User: The target is a YopX protein domain-containing protein from unclassified Caudoviricetes.

Target sequence: MIFKDINNQEIKDGDIVKITDCKWNDYDVYEIKYRNDDFWVMAHGEIVDLLLNFSNKNRYDIEVLND

Starting antibody Fv, numbered sequentially along each chain: VH: QVQLVQSGAEVKKPGSSVKVSCKASGGTLKYNNVSWVRQAPGQGLEWMGWISVSNGKTNYAQKFQGRVIITADESSNTAYMELNSLKSEDTAVYYCAKDVITVTGRRYYSLGNIPAIWGQGTMVTVSS VL: DIVLTQTPLSLPVSLGDQASISCRSSQSVVNSKGTTLFHWYLQKPGQSPKLLIYKVSNRLSGVPDRFSGSGSGTDFTLKISRVEAEDLGVYFCSQTDDSQPFTFGAGTKLELK

Modelled complex:
Amino acid sequence: MIFKDINNQEIKDGDIVKITDCKWNDYDVYEIKYRNDDFWVMAHGEIVDLLLNFSNKNRYDIEVLND
Amino acid sequence: QVQLVQSGAEVKKPGSSVKVSCKASGGTLKYNNVSWVRQAPGQGLEWMGWISVSNGKTNYAQKFQGRVIITADESSNTAYMELNSLKSEDTAVYYCAKDVITVTGRRYYSLGNIPAIWGQGTMVTVSS
Amino acid sequence: DIVLTQTPLSLPVSLGDQASISCRSSQSVVNSKGTTLFHWYLQKPGQSPKLLIYKVSNRLSGVPDRFSGSGSGTDFTLKISRVEAEDLGVYFCSQTDDSQPFTFGAGTKLELK
Repeated sequence: MIFKDINNQEIKDGDIVKITDCKWNDYDVYEIKYRNDDFWVMAHGEIVDLLLNFSNKNRYDIEVLND
Repeated sequence: QVQLVQSGAEVKKPGSSVKVSCKASGGTLKYNNVSWVRQAPGQGLEWMGWISVSNGKTNYAQKFQGRVIITADESSNTAYMELNSLKSEDTAVYYCAKDVITVTGRRYYSLGNIPAIWGQGTMVTVSS
Repeated sequence: DIVLTQTPLSLPVSLGDQASISCRSSQSVVNSKGTTLFHWYLQKPGQSPKLLIYKVSNRLSGVPDRFSGSGSGTDFTLKISRVEAEDLGVYFCSQTDDSQPFTFGAGTKLELK
């Protein structure tokens, strides 16, 4: 399964993403990890959730952060 | 390190509008939230609102709803705050402030949605 | 809106004294992920506010270790173990709860006796 950010950039293992909850216009920053055929969001070395659970584009904006 | 440089001081008449600019150097505002905070002479800090630069969404304090317009221009790396229908009570120093998100390779540093890096402030004086 | 009440409003000290500033929030500043979104700023005369402590107790890079933040629930404290001349100014507490407008305390002026 391929995930893309708000700029149509493919989300890959090791990417740093900003995920905004558009209901509150507040955000978190995660590292993306591809593992066991799924993409996961990581914070401080711990798995937080499946990336799939942020796929509702009416609620979440995902932005890949580039250098 | 990112620096925020604001436009110069302004003297305005009641009923007019002011638009203050906040230009970032040393990094992009693209990934950032920018807040506007004011401080009347000898007073504390009052948050006015913020903008998410990448998606253009704004959040305004109730007190300023309908009078304040916060915008951002990604291509010029500049945020703006416009305050309409000025009153003498609007005499204050106006600050812009941004959050911190830094990415280098596959590492990141973020403080969260916190006004962390502040501009130098812009004095707006409203007098008849 | 969340009201932040700082005490004292003025804190006269001698250099080398310990200083303690309290801030109480009118309601919880803990987000849905359990993070307490409470911060401290210093504004020196003629300068912009500078972030010192974020999320209760985390010192920003370059902030001396004589500054410490603590608190839980709705009661928060900033301590300075040995006040230096560069520490003088007005201290603001602040909250950035994700469901509320950002607010600041009224400030505590740290000044020489």

All structures and binding outcomes here are computed from modelled complexes, not measured.

In the first round, does VH N55G/G105L/N113H show enhanced affinity over the starting design?

Reply: No, predicted affinity is diminished, so the start remains the reference. In CDR-H2, Gly55 lacks the side chain with which Asn55 hydrogen-bonds to target Asp61. In CDR-H3, Leu105 keeps the backbone bond to target Asp67 and His113 still rests against target Tyr27, but VH Ser110 loses touch with target Val29. Either loss could contribute.

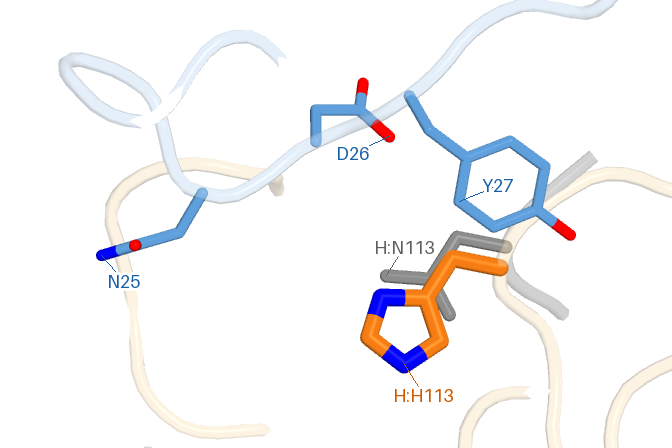
VH N113H near target Asn25, Asp26 and Tyr27, with the old side chain gray, the new one orange and target residues blue. Throughout, dashed lines are the polar contacts of just the one model drawn; the text counts only contacts that most of the models share.

User: Does binding survive VH K30W/R106E with VL S99V intact?

Reply: No, it is predicted to weaken greatly, and the complex cannot be modelled reliably. In the reference, VH Lys30 has no stable contact, VL Ser99 touches target Trp24, and VH Arg106 meets target Gly14 and bonds to the Asp13 backbone. Glutamate at 106 may be repelled by this acidic patch, though the substitutions cannot be judged separately.

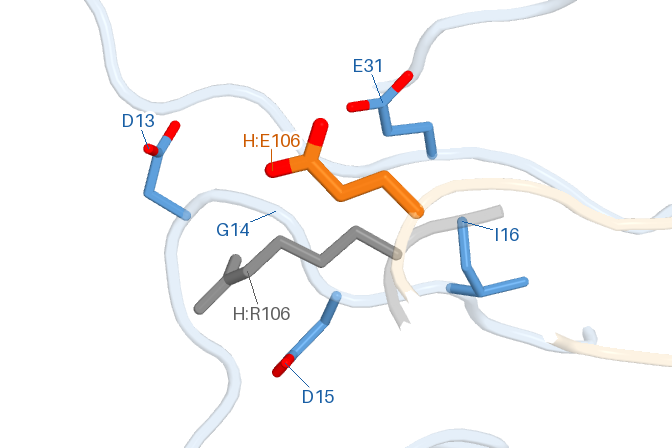
VH R106E near target Asp13, Gly14, Asp15, Ile16 and Glu31.

User: Would VL S99D bind weaker than the reference, or stronger?

Reply: Probably neither; the predictions are roughly equal. Aspartate lies against target Trp24 just as serine does, so this CDR-L3 position seems to tolerate a negative charge without profiting from it. The reference stays.

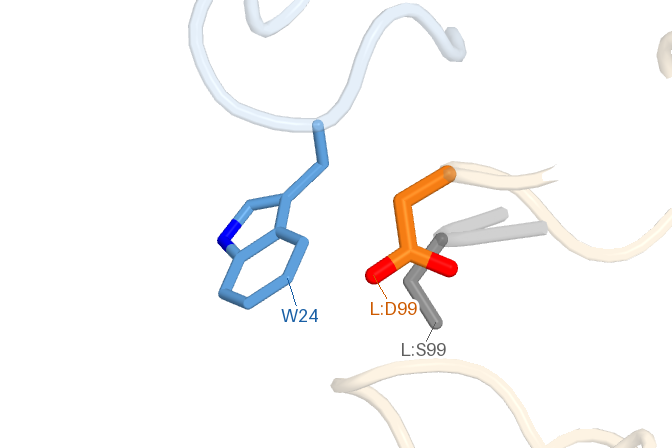
VL S99D beside target Trp24.

User: Explain what VH K30L/Y31R/S110L does to binding.

Reply: It severely impairs predicted binding, leaving no trustworthy placement. In the reference, Tyr31 of CDR-H1 lies against target Glu63 and Leu65, bonds to the Asn66 backbone and uses its own backbone to bond to Lys18. Losing that ring is a plausible cause, but VH Ser110, next to target Val29, changes too, as does VH Lys30.

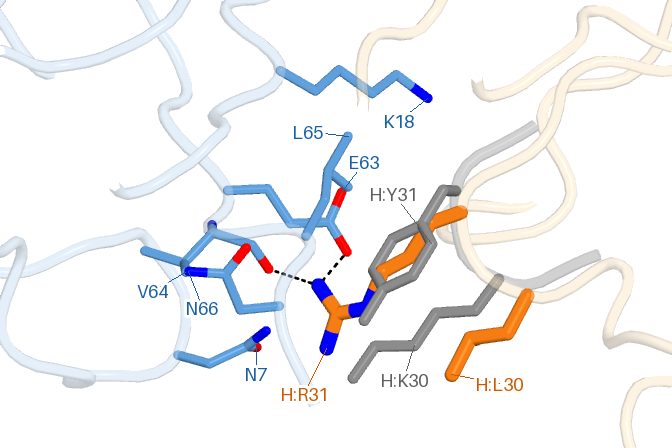
VH Y31R and K30L near target Lys18 and Glu63 through Asn66.

User: Does VH S110Y with VL S32D enhance affinity?

Reply: Yes, predicted affinity is enhanced, and this becomes the reference. VH Ser110 reaches only target Val29, whereas tyrosine spreads across Tyr27, Asp28 and Val29 and hydrogen-bonds to Asp28. In CDR-L1, Ser32 has no stable contact, while Asp32 forms a salt bridge with target Arg59 and both touches and hydrogen-bonds to Trp24, despite the like charge of nearby Asp21.

Elsewhere, VH Arg106 gains a salt bridge with target Glu31, and VH Tyr108 loses its bond to the Val29 backbone. Both substitutions add contacts, so neither can take sole credit.

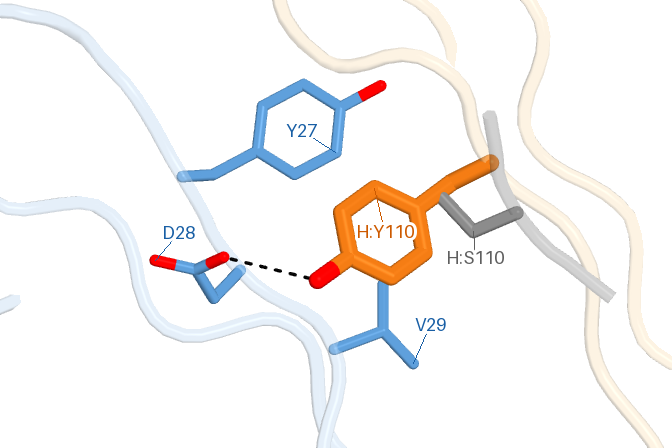
VH S110Y beside target Tyr27, Asp28 and Val29.

User: Does binding hold up under VH Y31W/G112N with VL D97Y?

Reply: No, it falls sharply in the prediction, with no dependable model of the complex. Tryptophan is bulkier than VH Tyr31 and lacks its hydroxyl. VH Gly112 bonds through its backbone to target Tyr27, where a side chain may not fit. VL Asp97 only grazes target Trp24 in the reference. Which change matters most is unresolved.

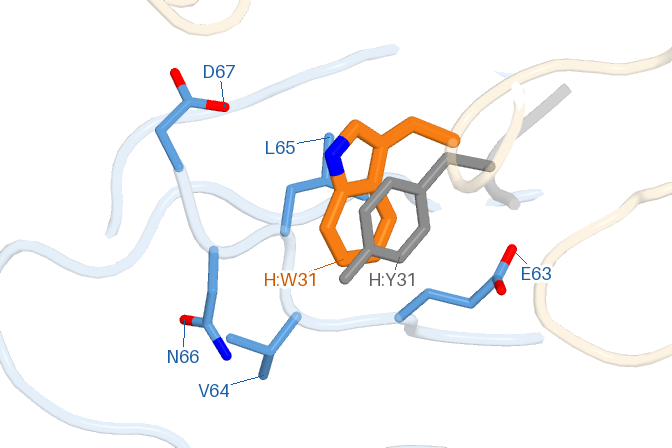
VH Y31W near target Glu63 through Asp67.

User: Would VH Y31F/G105M with VL S99M bind weaker or stronger?

Reply: Much weaker, by prediction. VH Phe31 keeps the backbone bond to target Lys18 and touches Leu65 and Asn66, but loses the Glu63 contact and, having no hydroxyl, the bond to Asn66. VH Met105 gives up glycine's backbone bond to target Asp67. VL Met99 settles against target Cys22 and Lys23, while VH Trp50 leaves Asn25. The lost hydrogen bonds may outweigh the new contacts.

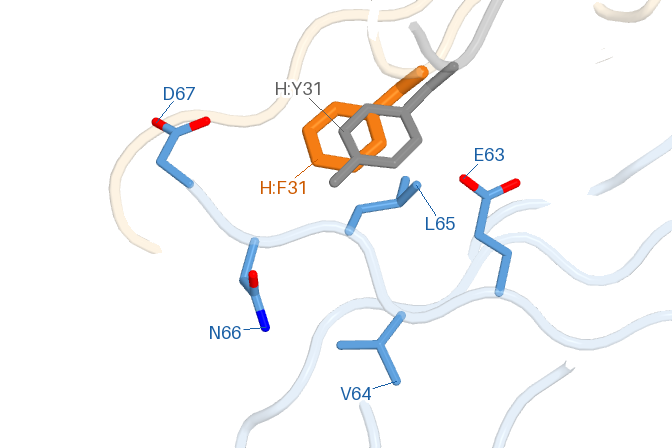
VH Y31F near target Glu63 through Asp67.

User: What does VH R106S/G112D with VL D32L do to binding?

Reply: It greatly impairs predicted binding, and no convincing arrangement emerges. The variant removes the groups that make salt bridges from VH Arg106 to target Glu31 and from VL Asp32 to target Arg59. It also puts an acid at VH 112, close to target Asp26 and Asp28. Any of these could be costly.

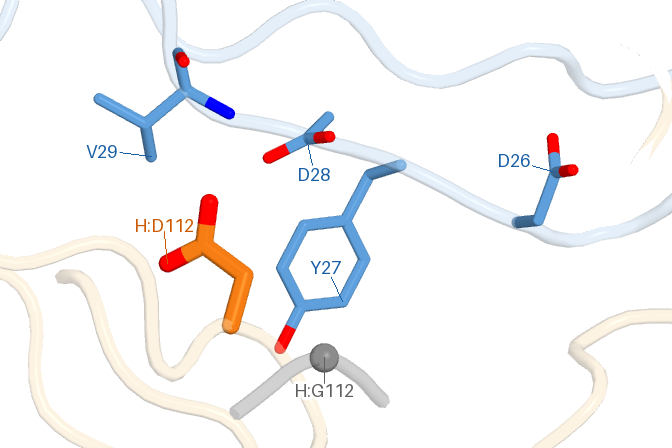
VH G112D near target Asp26 through Val29.

User: Does VH N59Q/T104I show enhanced affinity over the reference?

Reply: No, computed affinity is diminished. Old and new residues alike only brush the target, position 59 at Asn25 and position 104 at Asp67. Farther away, VL Asp32 loses its hydrogen bond to target Trp24, while VH Tyr108 regains its bond to the Val29 backbone. The local contacts do not explain the decline.

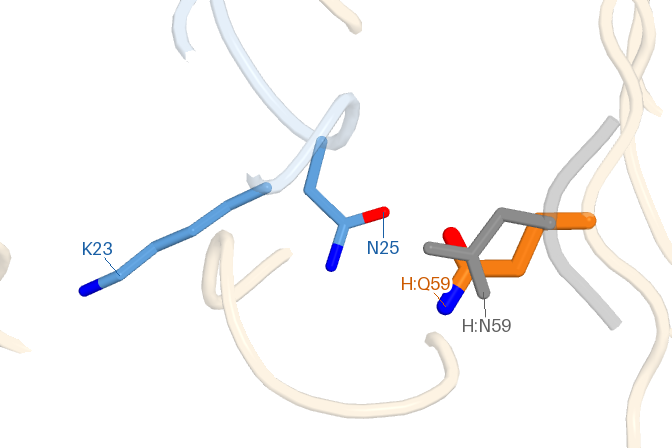
VH N59Q near target Lys23 and Asn25.

User: Does binding survive VH N33G with VL D98S?

Reply: No, it is expected to weaken greatly. VH Asn33 hydrogen-bonds to target Lys18, whereas Gly33 makes a backbone bond to Tyr27. VL Asp98 touches target Trp24 and Asn25 and bonds to the backbones of Trp24 and Asp26, but Ser98 engages only Asp26. VH Ile101 also loses target Lys18 and Leu65, suggesting a shifted fit that new bonds from VH Arg106 to target Asp13 do not offset.

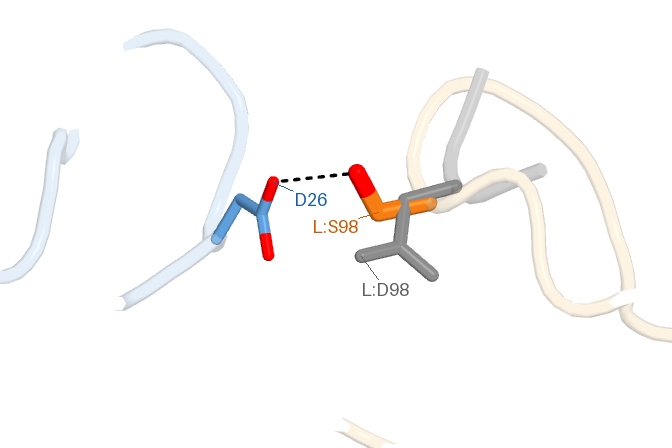
VL D98S beside target Asp26, with the old binder laid onto the new pose.

User: Would VH V100I/I101W/Y110D bind weaker or stronger?

Reply: Far weaker, most likely, and the model cannot place it with confidence. In the reference, VH Val100 only skims target Tyr27, but VH Ile101 nestles among Lys18, Tyr27, Val29 and Leu65, where tryptophan may be too large. Aspartate at VH 110 removes the tyrosine ring and would face the like charge of target Asp28. Neither explanation is tested alone.

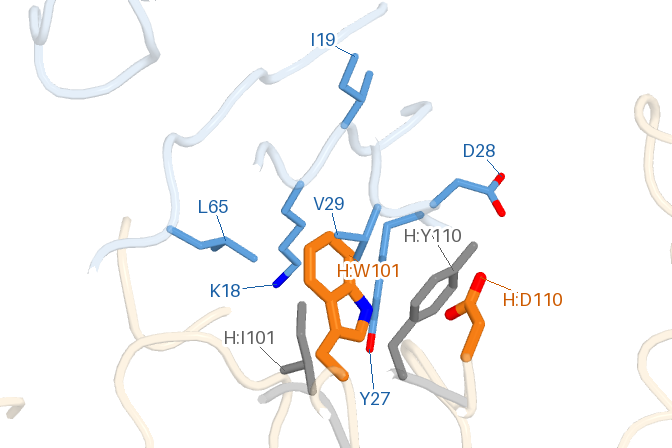
VH I101W and Y110D near target Lys18, Tyr27, Asp28, Val29 and Leu65, with the variant laid onto the earlier design's pose.

User: Explain what VH Y108L does to binding.

Reply: It impairs predicted binding. Tyr108 in CDR-H3 spans target Ile16 and Val29, while leucine reaches only Val29. Because this substitution stands alone, it suggests that being hydrophobic is not enough here: the ring's reach seems to matter.

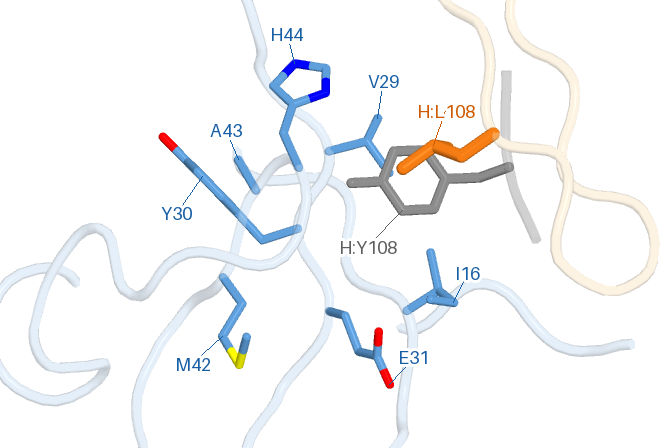
VH Y108L near target Ile16, Val29, Tyr30 and Glu31.

User: Does VL V56A enhance affinity?

Reply: No, predicted affinity is comparable, and the reference is kept. Neither valine nor alanine at this CDR-L2 position has a lasting contact with the target. Elsewhere, VH Tyr108 gains a bond to the target Val29 backbone and VH Asn33 loses its bond to Lys18, with no evident net effect.

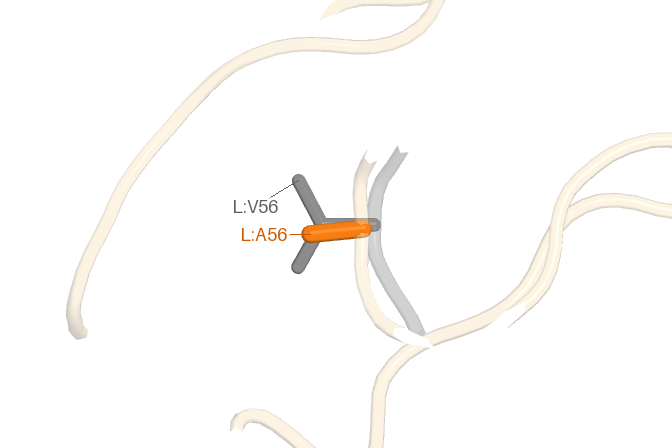
VL V56A, with no target residue close enough to be drawn.

User: Does binding come through VL P101T intact?

Reply: Yes, and it is predicted to improve, making this the new reference. Neither residue at this CDR-L3 position holds a contact with the target, so the effect is presumably indirect. Replacing the rigid proline may let the loops settle differently: VL Val29 and Asn31 now touch target Trp24, and VH Val100 gains a backbone bond to Tyr27, although VH Asn33 loses its bond to Lys18.

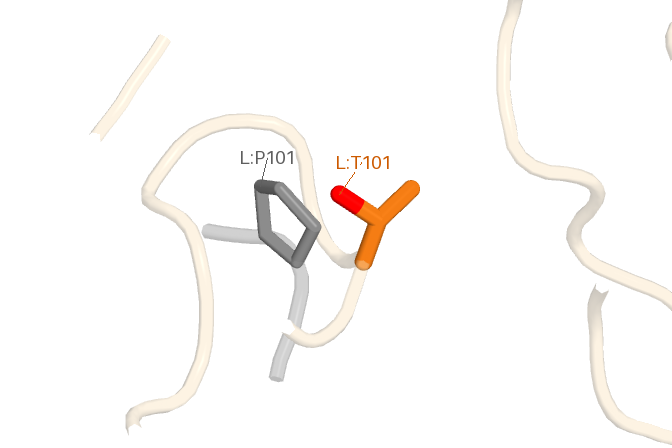
VL P101T, with no target residue close enough to be drawn.

User: Would VH G105V with VL N31D bind weaker or stronger?

Reply: Much weaker, according to the model. VH Val105 loses glycine's backbone bond to target Asp67 and hardly reaches it. VL Asp31 keeps asparagine's contact with target Trp24 but brings a negative charge close to Asp26. VH Ile101 also parts from target Leu65. The lost bond and the repulsion may both contribute, despite new hydrogen bonds to target Asn25 from VH Trp50 and Asn113.

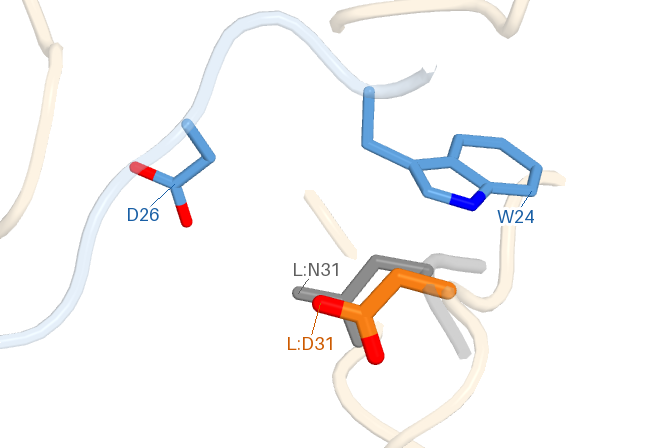
VL N31D beside target Trp24 and Asp26.

User: What does VL V56A/D98G/S99R do to binding?

Reply: It enhances predicted binding, and the variant becomes the reference. In the preceding reference, VL Asp98 and Ser99 have no stable contacts. Now Gly98 uses its backbone to hydrogen-bond to the target Trp24 backbone and to Asn25, and Arg99 lies along Lys23 and Trp24. VL Asp97 gains contact with Trp24 and VH Asn113 with Asp26, while VL Gln100 loses a bond to the target Cys22 backbone.

Ala56 remains out of contact and looks neutral when tried alone, so the CDR-L3 pair is the likelier source. Glycine may allow a closer backbone approach, while arginine's long side chain adds surface.

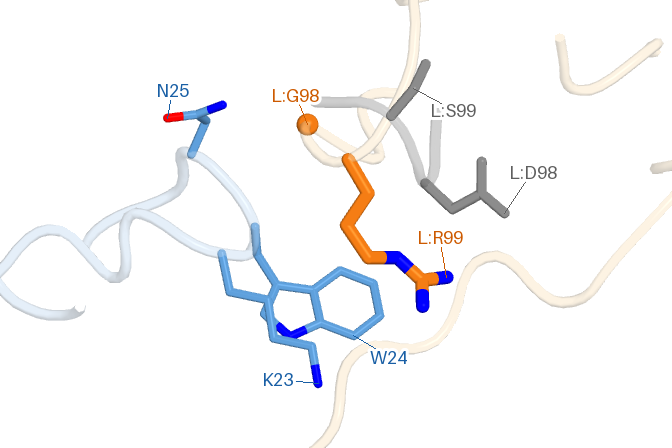
VL D98G and S99R beside target Lys23, Trp24 and Asn25, with the old binder laid onto the new pose.

User: Does VL N31R/L37Y show enhanced affinity over the reference?

Reply: No, modelled affinity is diminished. VL Arg31 touches target Trp24 as asparagine does, but VL Tyr37 trades leucine's contact with Trp24 for one with Asp26. Bonds from VH Val100 to target Tyr27 and from VH Arg106 to the Gly14 backbone also disappear. The larger side chains may disturb the fit around Trp24.

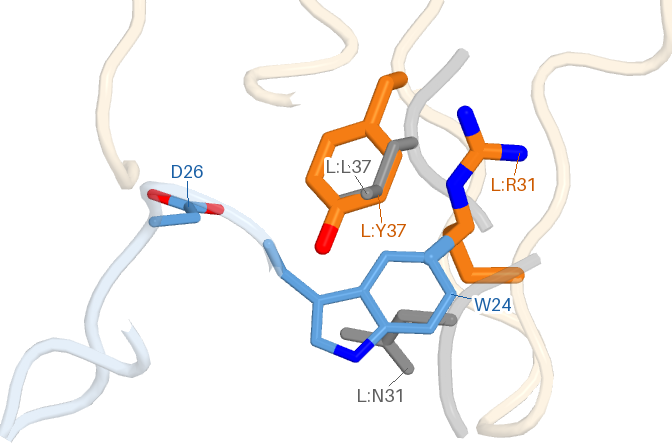
VL N31R and L37Y beside target Trp24 and Asp26.

User: Does binding survive VH Y31E/G105N/G112Y intact?

Reply: No, it is predicted to weaken drastically, with no credible bound arrangement. Glutamate replaces the VH Tyr31 ring with a negative charge near target Glu63. The two glycines, whose backbones bond to target Asp67 and Tyr27, acquire side chains that may obstruct them. The individual effects cannot be separated.

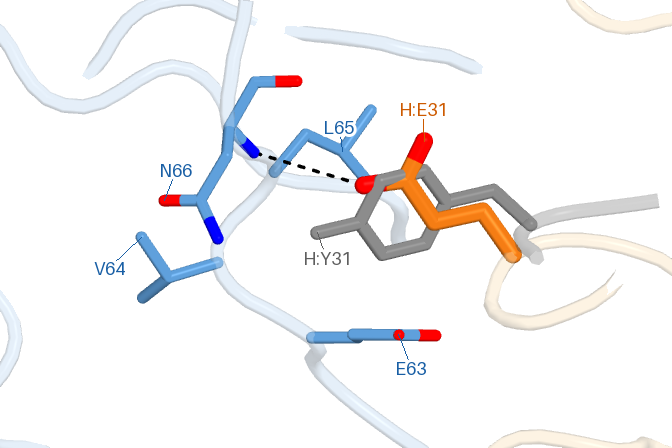
VH Y31E near target Glu63 through Asn66.

User: Which design is best overall, and what does this target want from a binder?

Reply: The best carries VH S110Y and VL S32D/V56A/D98G/S99R/P101T. It is predicted to bind far better than the start, with a confidently modelled interface.

Final sequence: VH: QVQLVQSGAEVKKPGSSVKVSCKASGGTLKYNNVSWVRQAPGQGLEWMGWISVSNGKTNYAQKFQGRVIITADESSNTAYMELNSLKSEDTAVYYCAKDVITVTGRRYYYLGNIPAIWGQGTMVTVSS VL: DIVLTQTPLSLPVSLGDQASISCRSSQSVVNDKGTTLFHWYLQKPGQSPKLLIYKASNRLSGVPDRFSGSGSGTDFTLKISRVEAEDLGVYFCSQTDGRQTFTFGAGTKLELK

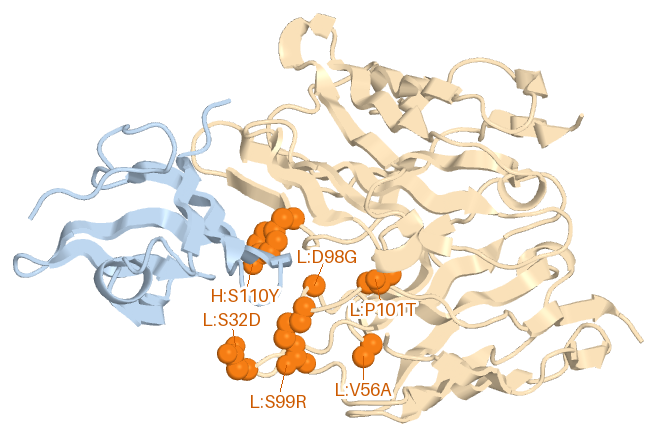
The whole final complex, with the target pale blue, the binder pale orange and side chains that differ from the start as orange spheres.

The predictions favor a CDR-H3 that covers the target's strands with aromatic and branched side chains: VH Tyr108 across Ile16 and Val29, Tyr110 along Tyr27 to Val29, and Ile101 between Tyr27 and Leu65. They also favor keeping VH Tyr31 against target Glu63 to Asn66, VH Arg106 by target Gly14, and glycines at VH 105 and 112, whose backbones bond to target Asp67 and Tyr27. Every variant replacing one of those residues fares worse, though only Tyr108 is tested alone.

On the VL side, they favor surrounding target Trp24, with Asp32 also pairing with target Lys23 and Arg59, a small, flexible Gly98, a long Arg99, and threonine in place of proline at 101. They argue against added bulk at VH 101, 105 and 112 or at VL 31 and 37, and against new acids facing target Asp26, Asp28 or Glu63, although these cautions rest on combined substitutions.